The target is a bacterial 2-iminobutanoate/2-iminopropanoate deaminase, and the binder is a nanobody directed at a site made mostly of loops.

Target sequence: MKKTDTKNAPAAIGPYSQAVEANGFLFTSGQIPLSPKTMQIVEGGIEAQTEQVIQNLREVLAESHISFEQTVKTTCYLANIDDFEKFNRIYEKYFTEKPARSCISVKALPENVLCEIDLVATLA

Starting nanobody: EVQLVESGGGLVQPGRSLTLSCAASGFTVSGYYMTWYRQAPGKQRELVAFIYEDQIRYADSVKGRFTISRDNAKNSIYLQMNSLRPEDTALYYCAAAPVIGGRLSISTRYWGQGTQVTVSS

The predicted pose of the binder on its target:
């Protein structure tokens, strides 16, 4: 199995990889709105945080030479379900092929961020 | 009572070297995500290098010129800066973040006061 480690996304610090390639698929870890250049949570509300999460995912996919078009499943975590419409307006600009999706609110997210996304993509 | 004390900054000519030191107290550096950051005037604070266990990474702008290291006996980290350029001029910070339950906790990160590095002819 090939493990993704790109400097263009936040470094994986802990017992996990940015993503793992297996059996023709790419499985990403969840991305939070951490800037890879500063390793700080980006300023702004849900729109700014969603944008950074998606850019981090874009860079992870780019390391495997694929784009969001190859995404088959996203899992989206919100700190507050009331953010769904604002979250979705950013999300829909990038996930135009309408992959399968779960989107739920959770009790807490790491670093008190407003959103987190992971995804599965096909390498085929 | 966690403290990070940076030292080793100064005014140097382009092409010269400096070694920055960061002495830690109140925790053991070997278990922490240890970083050097820098902030030039009017710029965003940027990561220069980190060390965590056997993982080391550098910003592209310093790769091949700077080396981060850790001395567990002295509970310190260092930044060896070779071939210094005017664009390396910045306030350099040491920072430490715990890895709790296998997860980096940037919200509980400790910062030093910073040490100024000025590179000019």
């Amino acid at each position: 199995m090939k493990k993704t480690d790109t400097k263009n996304a936040p470094a994986a610090i802990g017992p996990y990889s940015q993503a793992v390639e297996a059996n023709g698929f790419l499985f990403t870890s969840g991305q939070i709105p951490l800037s890879p250049k500063t390793m700080q949570i980006v300023e702004g509300g849900i729109e700014a945080q969603t944008e950074q999460v998606i850019q981090n995912l874009r860079e992870v996919l780019a390391e495997s030479h694929i784009s969001f078009e190859q995404t088959v499943k996203t899992t989206c975590y919100l700190a507050n379900i009331d953010d769904f419409e604002k979250f979705n307006r950013i999300y829909e600009k990038y996930f135009t092929e309408k992959p399968a999706r779960s989107c739920i609110s959770v009790k807490a997210l790491p670093e008190n961020v407003l959103c987190e996304i992971d995804l599965v993509a096909t390498l085929a | 009572e966690v403290q990070l004390v940076e030292s080793g900054g100064g005014l140097v000519q382009p092409g010269r070297s400096l070694t920055l030191s960061c002495a830690a107290s109140g925790f053991t550096v070997s278990g922490y995500y240890m970083t050097w950051y820098r902030q030039a005037p009017g710029k965003q604070r940027e990561l220069v290098a980190f060390i965590y266990e056997d993982q080391i990474r550098y910003a592209d702008s310093v790769k091949g010129r700077f080396t981060i290291s850790r001395d567990n006996a002295k509970n310190s980290i260092y930044l060896q800066m070779n071939s210094l350029r005017p664009e390396d001029t910045a306030l350099y910070y040491c920072a430490a973040a715990p890895v709790i339950g296998g997860r980096l906790s940037i919200s509980t990160r400790y910062w030093g006061q910073g040490t100024q590095v000025t590179v000019s002819s």

Numbering runs sequentially along each chain, not by an antibody scheme. The site draws on three stretches of the target: Asp5 to Gln18, Leu34 to Ile41, and Pro110 with Glu111. Initially, the binder's CDR1 and CDR2 loops meet the first stretch, framework residues meet the first and second, and CDR3 reaches all three.

Nothing here has been made or assayed; all structures and binding effects are computed. Each variant is built from, and compared with, the best design so far, called the incumbent.

## Variant 1: Y33F

Y33F leaves the nanobody a stronger predicted binder and becomes the incumbent. In CDR1, Tyr33 rests against target Ile13, whereas Phe33 reaches both Ile13 and Met39. Dropping the hydroxyl probably suits these nonpolar neighbours. Elsewhere, binder Leu47 gains contact with target Thr38, and binder Arg57 hydrogen-bonds to the backbone of target Lys7.

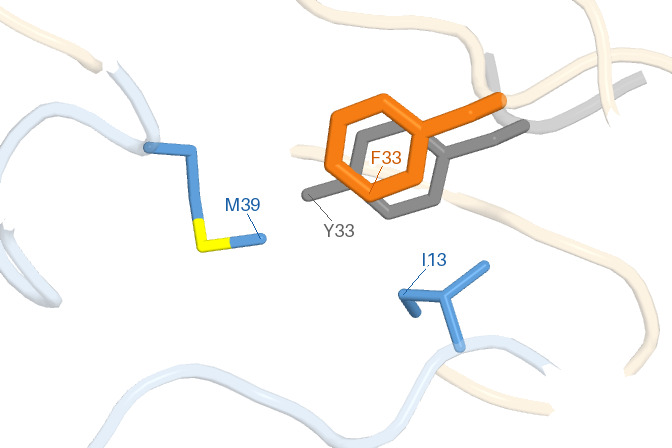
Y33F beside Ile13 and Met39, with the old side chain gray, the new one orange and target residues blue. Each close-up shows one of several predicted models, with close polar atoms joined by dashes; the description keeps to bonds found in a majority of the models.

## Variant 2: S105Y

Predicted binding after S105Y is essentially unchanged, so the incumbent stays. Serine and tyrosine at this CDR3 position both only graze target Glu111, and the added ring finds nothing more to engage.

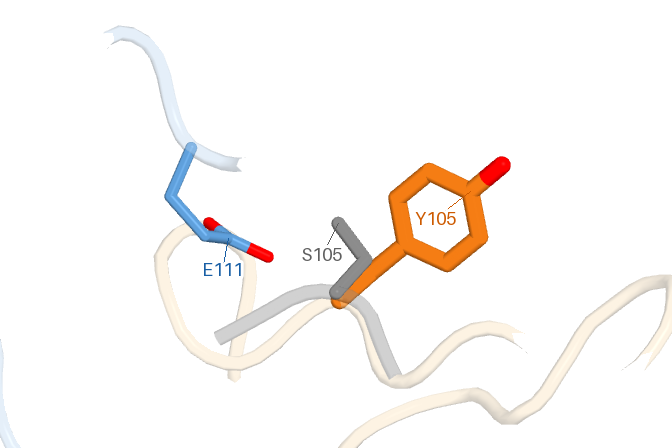
S105Y beside target Glu111.

## Variant 3: F33L+G102D+L104I+I106S

This variant brings a large loss in predicted affinity and is dropped. In the incumbent, Phe33 and CDR3 Leu104 cover target Ile13, Gly102 skims target Ile13 to Pro15, and Ile106 lies against target Gln40 and Glu111. The variant cannot be placed reliably, so its contacts are unknown. Weakened nonpolar packing is plausible, but no single mutation can be blamed.

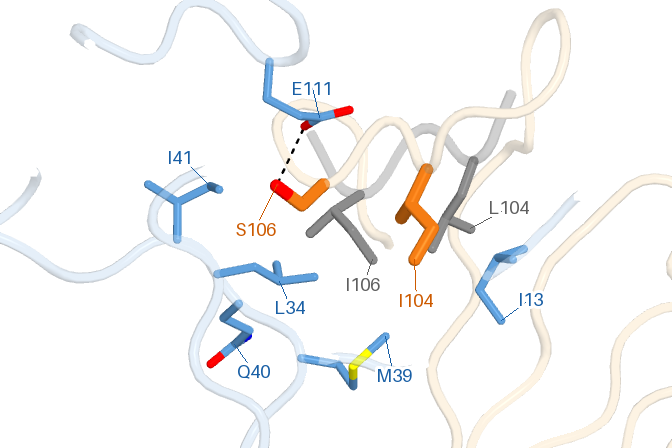
I106S and L104I with target Ile13, Leu34, Met39 to Ile41 and Glu111.

## Variant 4: R57Q

Incorporating R57Q is not expected to alter affinity much, and it is not kept. In CDR2, Arg57 hydrogen-bonds to the target backbone at Thr6, Lys7 and Ala9 and leans on Lys7 and Ala11. Gln57 retains only the Lys7 packing, while binder Arg103 gains contact with target Pro110. The contacts do not readily explain why losing those bonds costs so little.

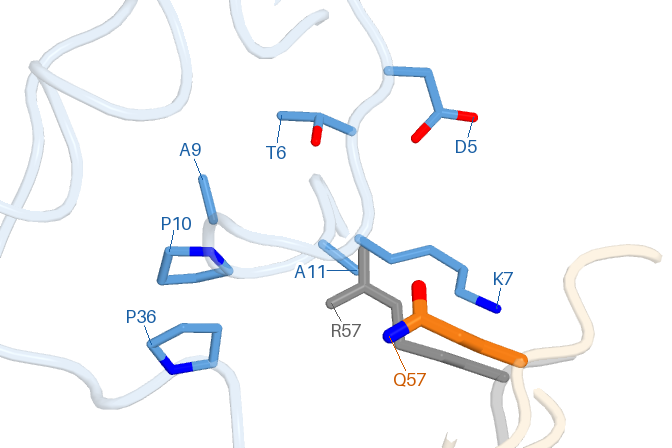
R57Q with target Asp5 to Lys7 and Ala9 to Ala11.

## Variant 5: G101R

G101R leaves an about equally good binder in the model, and the incumbent stands. Neither glycine nor arginine at this CDR3 position holds a lasting contact with the target, which probably explains the tolerance.

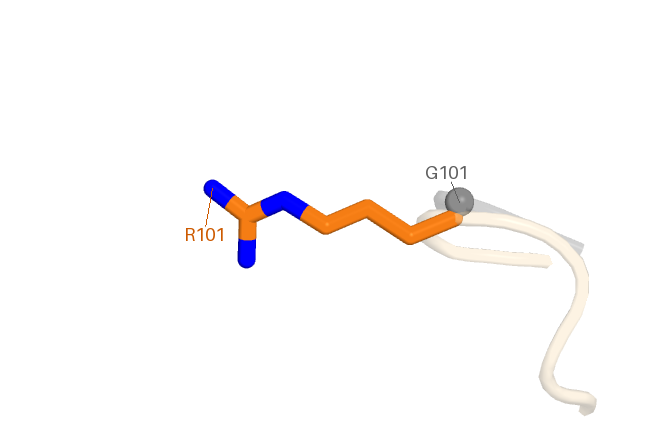
G101R, with no target residue near enough to draw.

## Variant 6: G102D

Predicted binding after G102D is reduced, so Gly102 stays. This CDR3 glycine brushes target Ile13, Gly14 and Pro15, while aspartate presses against Pro15. The closer contact may be outweighed by placing a charge beside a nonpolar ring, or by losing glycine's backbone freedom.

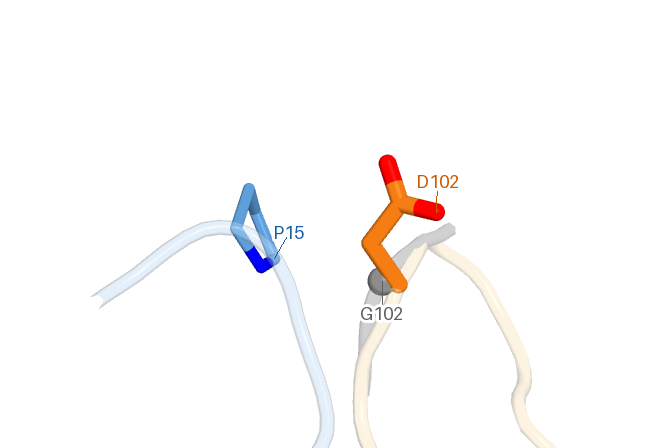
G102D beside target Pro15.

## Variant 7: Y58W+G101R+S105Y+I106V

This variant gives a gain in predicted affinity, and all four mutations enter the incumbent. Val106 keeps the backbone hydrogen bond to target Glu111 but packs against Leu34 and Ile41, where isoleucine meets Gln40 and Glu111. Binder Arg103 also gains contact with target Pro110.

Binder positions 58, in CDR2, and 101 make no steady contact before or after, and 105 still just grazes Glu111. Valine's more nonpolar partners make it an appealing explanation, since G101R and S105Y are each neutral alone, but its effect is not separated from Y58W or from the combination.

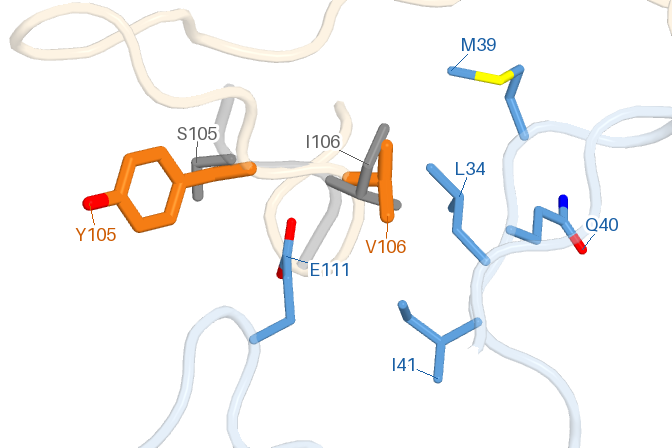
I106V and S105Y with target Leu34, Met39 to Ile41 and Glu111.

## Variant 8: G102D

Incorporating G102D into the new incumbent is again expected to reduce affinity, and it is set aside. Glycine's light touch along target Ile13 to Tyr16 gives way to aspartate against Pro15. The repeat suggests a local penalty.

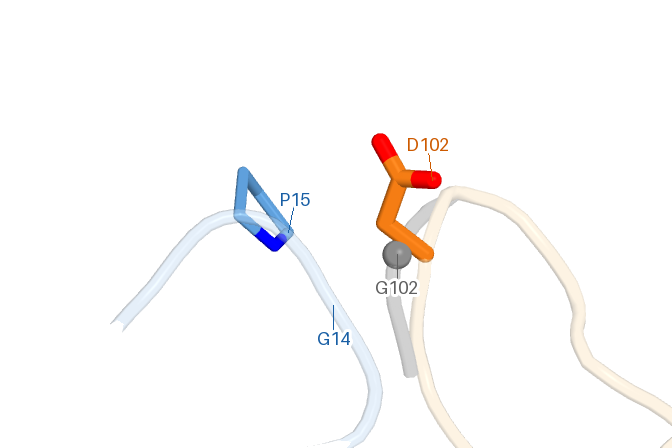
G102D beside target Gly14 and Pro15.

## Variant 9: R109A

R109A leaves the nanobody a stronger predicted binder and is carried forward. In CDR3, Arg109 hydrogen-bonds to the backbone of target Met39, whereas alanine has no persistent contact. In exchange, framework Tyr37 gains a hydrogen bond to target Gln40, and CDR2 Phe50 reaches Met39. Removing the long side chain may let this target loop settle better against the binder.

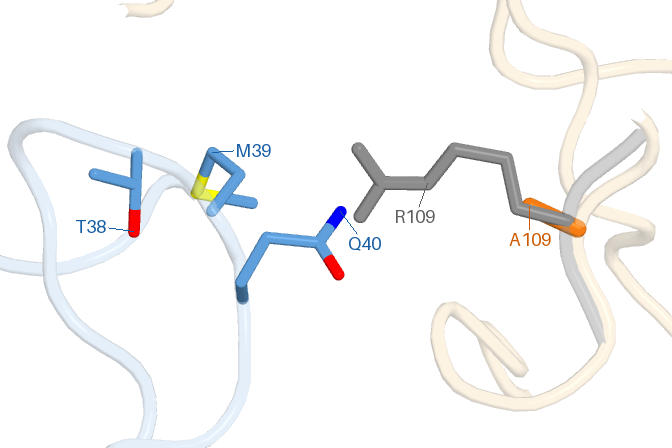
R109A with target Thr38, Met39 and Gln40.

## Variant 10: F33A+Q55L+R57Q+Y105K

Predicted binding after these mutations is sharply reduced, and none is kept. Ala33 loses the ring's contacts with target Ile13 and Met39. In CDR2, Leu55 cannot make glutamine's hydrogen bond to the target Ala12 backbone, and Gln57 gives up arginine's backbone bonds and its salt bridge to target Asp5. Lys105 remains peripheral.

Binder Phe50 also leaves target Ala11, although Val106 gains packing on target Glu111. The accumulated losses probably explain the result, since R57Q alone is tolerated in an earlier incumbent.

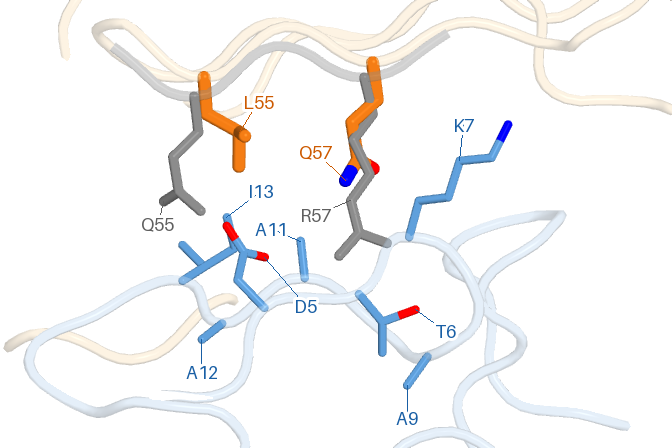
R57Q and Q55L with target Asp5 to Lys7, Ala9 and Ala11 to Ile13.

## Variant 11: F50P+R57S+R103N+V106L

This variant shows a large loss in predicted affinity and is discarded. It replaces binder residues touching every part of the site: Phe50 at target Ala11 and Met39, Arg57 along the Asp5 loop, Arg103 at Pro110, and Val106 at Leu34 and Gln40. No dependable binding geometry emerges. Proline might distort the binder's backbone, but the causes cannot be separated.

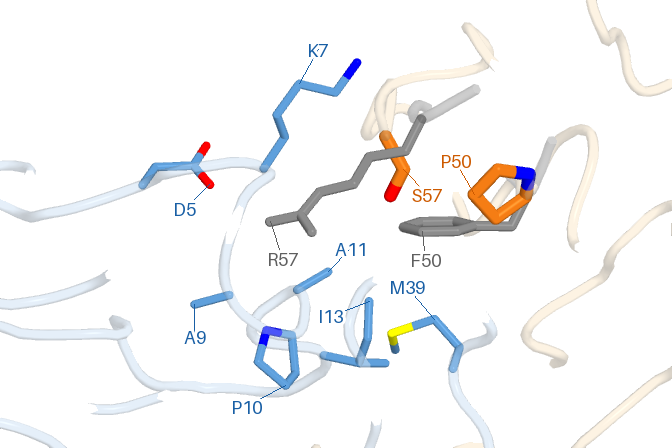
R57S and F50P, laid onto the earlier design's pose, near target Asp5, Lys7, Ala11, Ile13 and Met39.

## Variant 12: V99I

Incorporating V99I is predicted to make little difference to affinity, so Val99 stays. This CDR3 valine sits against target Ile13, which the larger isoleucine only skims. The extra carbon apparently adds no useful packing.

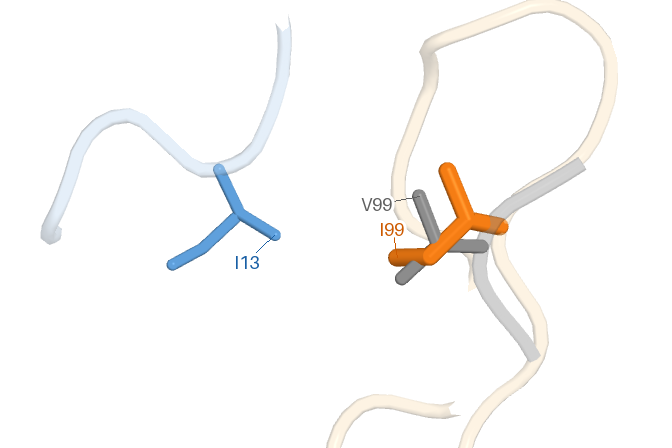
V99I beside target Ile13.

## Variant 13: S107P

S107P leaves a far weaker predicted binder and is rejected. In CDR3, Ser107 hydrogen-bonds to target Glu111 through both backbone and side chain. Proline packs against Ile41 and Glu111 but has neither an amide hydrogen nor a hydroxyl to donate. The lost bonds, perhaps with a stiffened loop, are the likely cost.

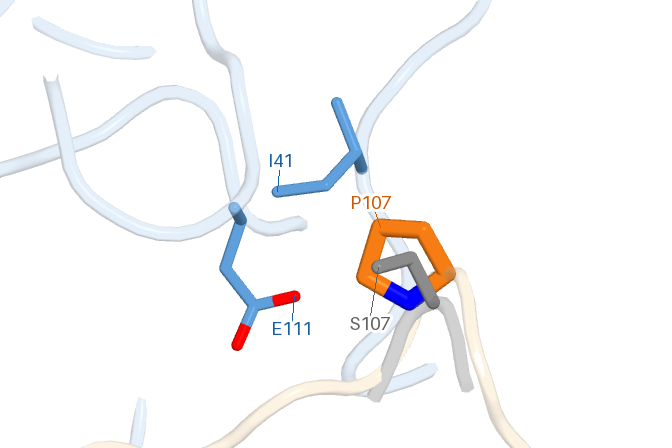
S107P with target Ile41 and Glu111.

## Variant 14: F33L+G102D+Y105T+V106I

Computed binding after these mutations is greatly reduced, and the incumbent holds. Leu33 draws back from target Ile13 and Met39, Asp102 meets Pro15, and Thr105 stays marginal. Ile106 keeps the backbone bond to target Glu111 but loses valine's packing on Leu34 and Gln40. G102D probably contributes, though its smaller penalty alone suggests that other mutations add to it.

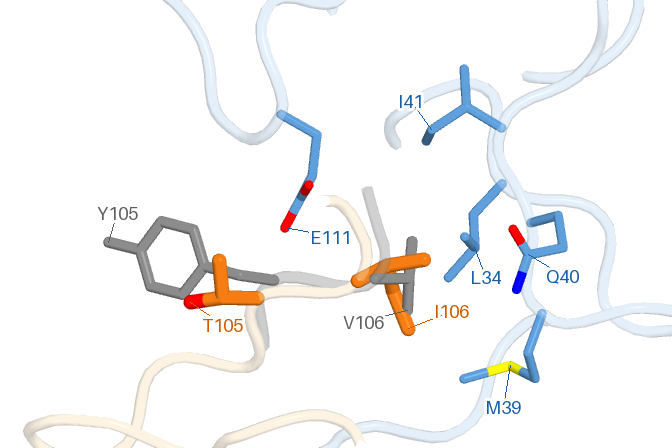
V106I and Y105T with target Leu34, Met39 to Ile41 and Glu111.

## Variant 15: F33L

F33L alone comes out near parity in predicted affinity, and Phe33 is retained. Leucine only brushes target Ile13 and Met39, where phenylalanine packs against both. An aromatic ring therefore seems dispensable when the rest of the interface is intact, and F33L by itself does not account for variant 14.

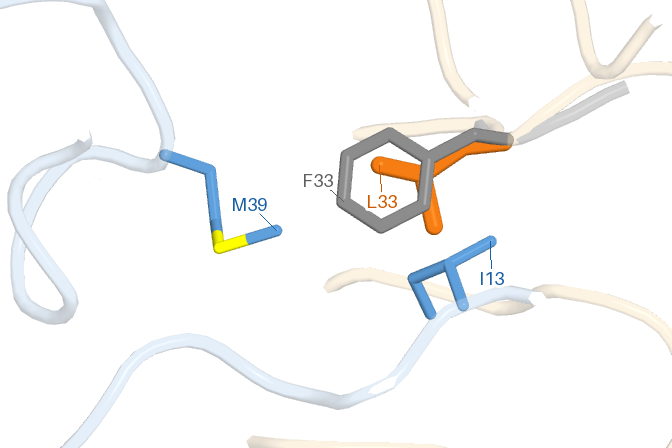
F33L beside target Ile13 and Met39.

## Variant 16: V106E

Incorporating V106E is expected to reduce affinity severely, so valine stays. Glutamate preserves contact with target Gln40 and the backbone bond to Glu111, but loses Leu34 and brings its negative charge close to that of Glu111. Binder Tyr37 also loses its bond to Gln40. Repulsion and poorer nonpolar packing probably act together.

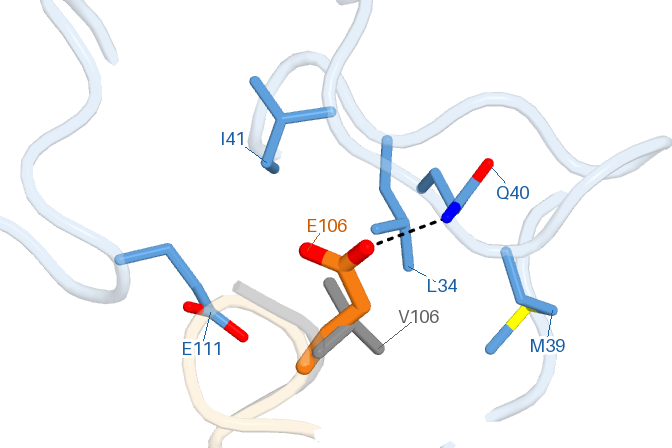
V106E with target Leu34, Met39 to Ile41 and Glu111.

## Variant 17: W58Y+R103Y+Y105V+A109R

These mutations leave a much weaker binder in the model and are not adopted. Tyr58 loses tryptophan's faint touch on target Lys7, and Val105 remains peripheral. Tyr103 keeps contact with target Pro110 and adds a bond to the backbone of Glu111, a residue that binder Val106 now packs against too.

Arg109 regains its bond to the target Met39 backbone, while binder Tyr37 loses target Gln40. That reverses a trade seen in variant 9 and may explain part of the loss, but the other mutations cannot be cleared.

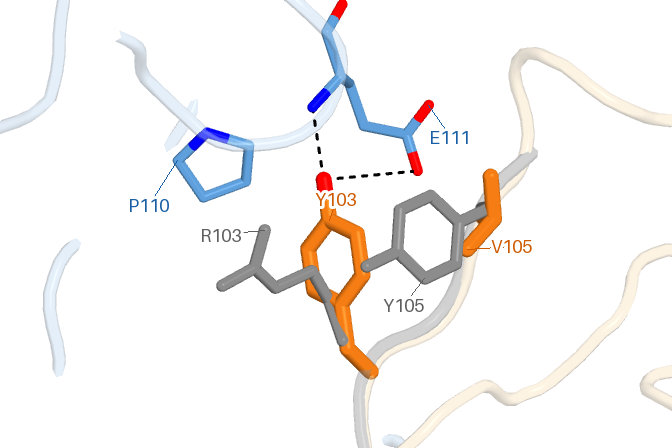
R103Y and Y105V with target Pro110 and Glu111.

## The final design and what the target favors

The best design is variant 9, carrying Y33F+Y58W+G101R+S105Y+I106V+R109A. It is predicted to bind far better than the starting nanobody, with moderate confidence in the modelled interface.

Final nanobody: EVQLVESGGGLVQPGRSLTLSCAASGFTVSGYFMTWYRQAPGKQRELVAFIYEDQIRWADSVKGRFTISRDNAKNSIYLQMNSLRPEDTALYYCAAAPVIRGRLYVSTAYWGQGTQVTVSS

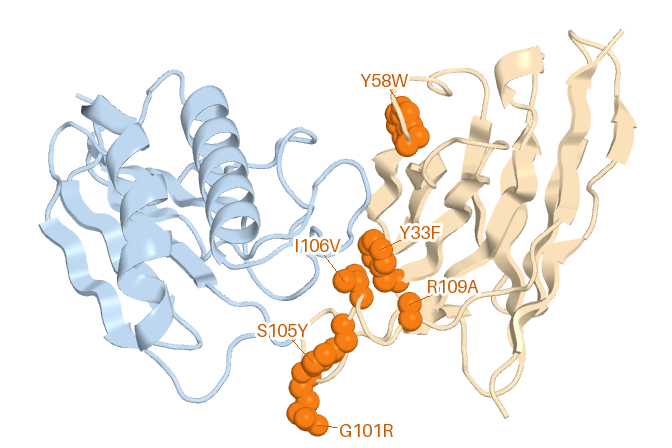
The final complex, with the target pale blue, the binder pale orange and side chains that differ from the start as orange spheres.

The predictions favor nonpolar cover for target Ile13 and Met39, supplied by binder Phe33, Phe50, Tyr52, Val99 and Leu104. Phenylalanine is preferred to tyrosine at 33, and leucine is tolerated. Binder Gln55, Arg57 and Asp60 make polar contacts along target Asp5 to Ala12, although glutamine can replace Arg57 in an early incumbent. Framework Tyr37 and Leu47 hold target Thr38 to Gln40, apparently helped by having alanine rather than arginine at binder 109.

Around target Glu111, the predictions favor a compact nonpolar residue such as valine at binder 106 and a hydrogen-bond donor such as serine at 107. Binder positions 101 and 105 accept larger side chains. The predictions argue against aspartate in place of Gly102, glutamate at 106, proline at 107, and stripping several contacts at once.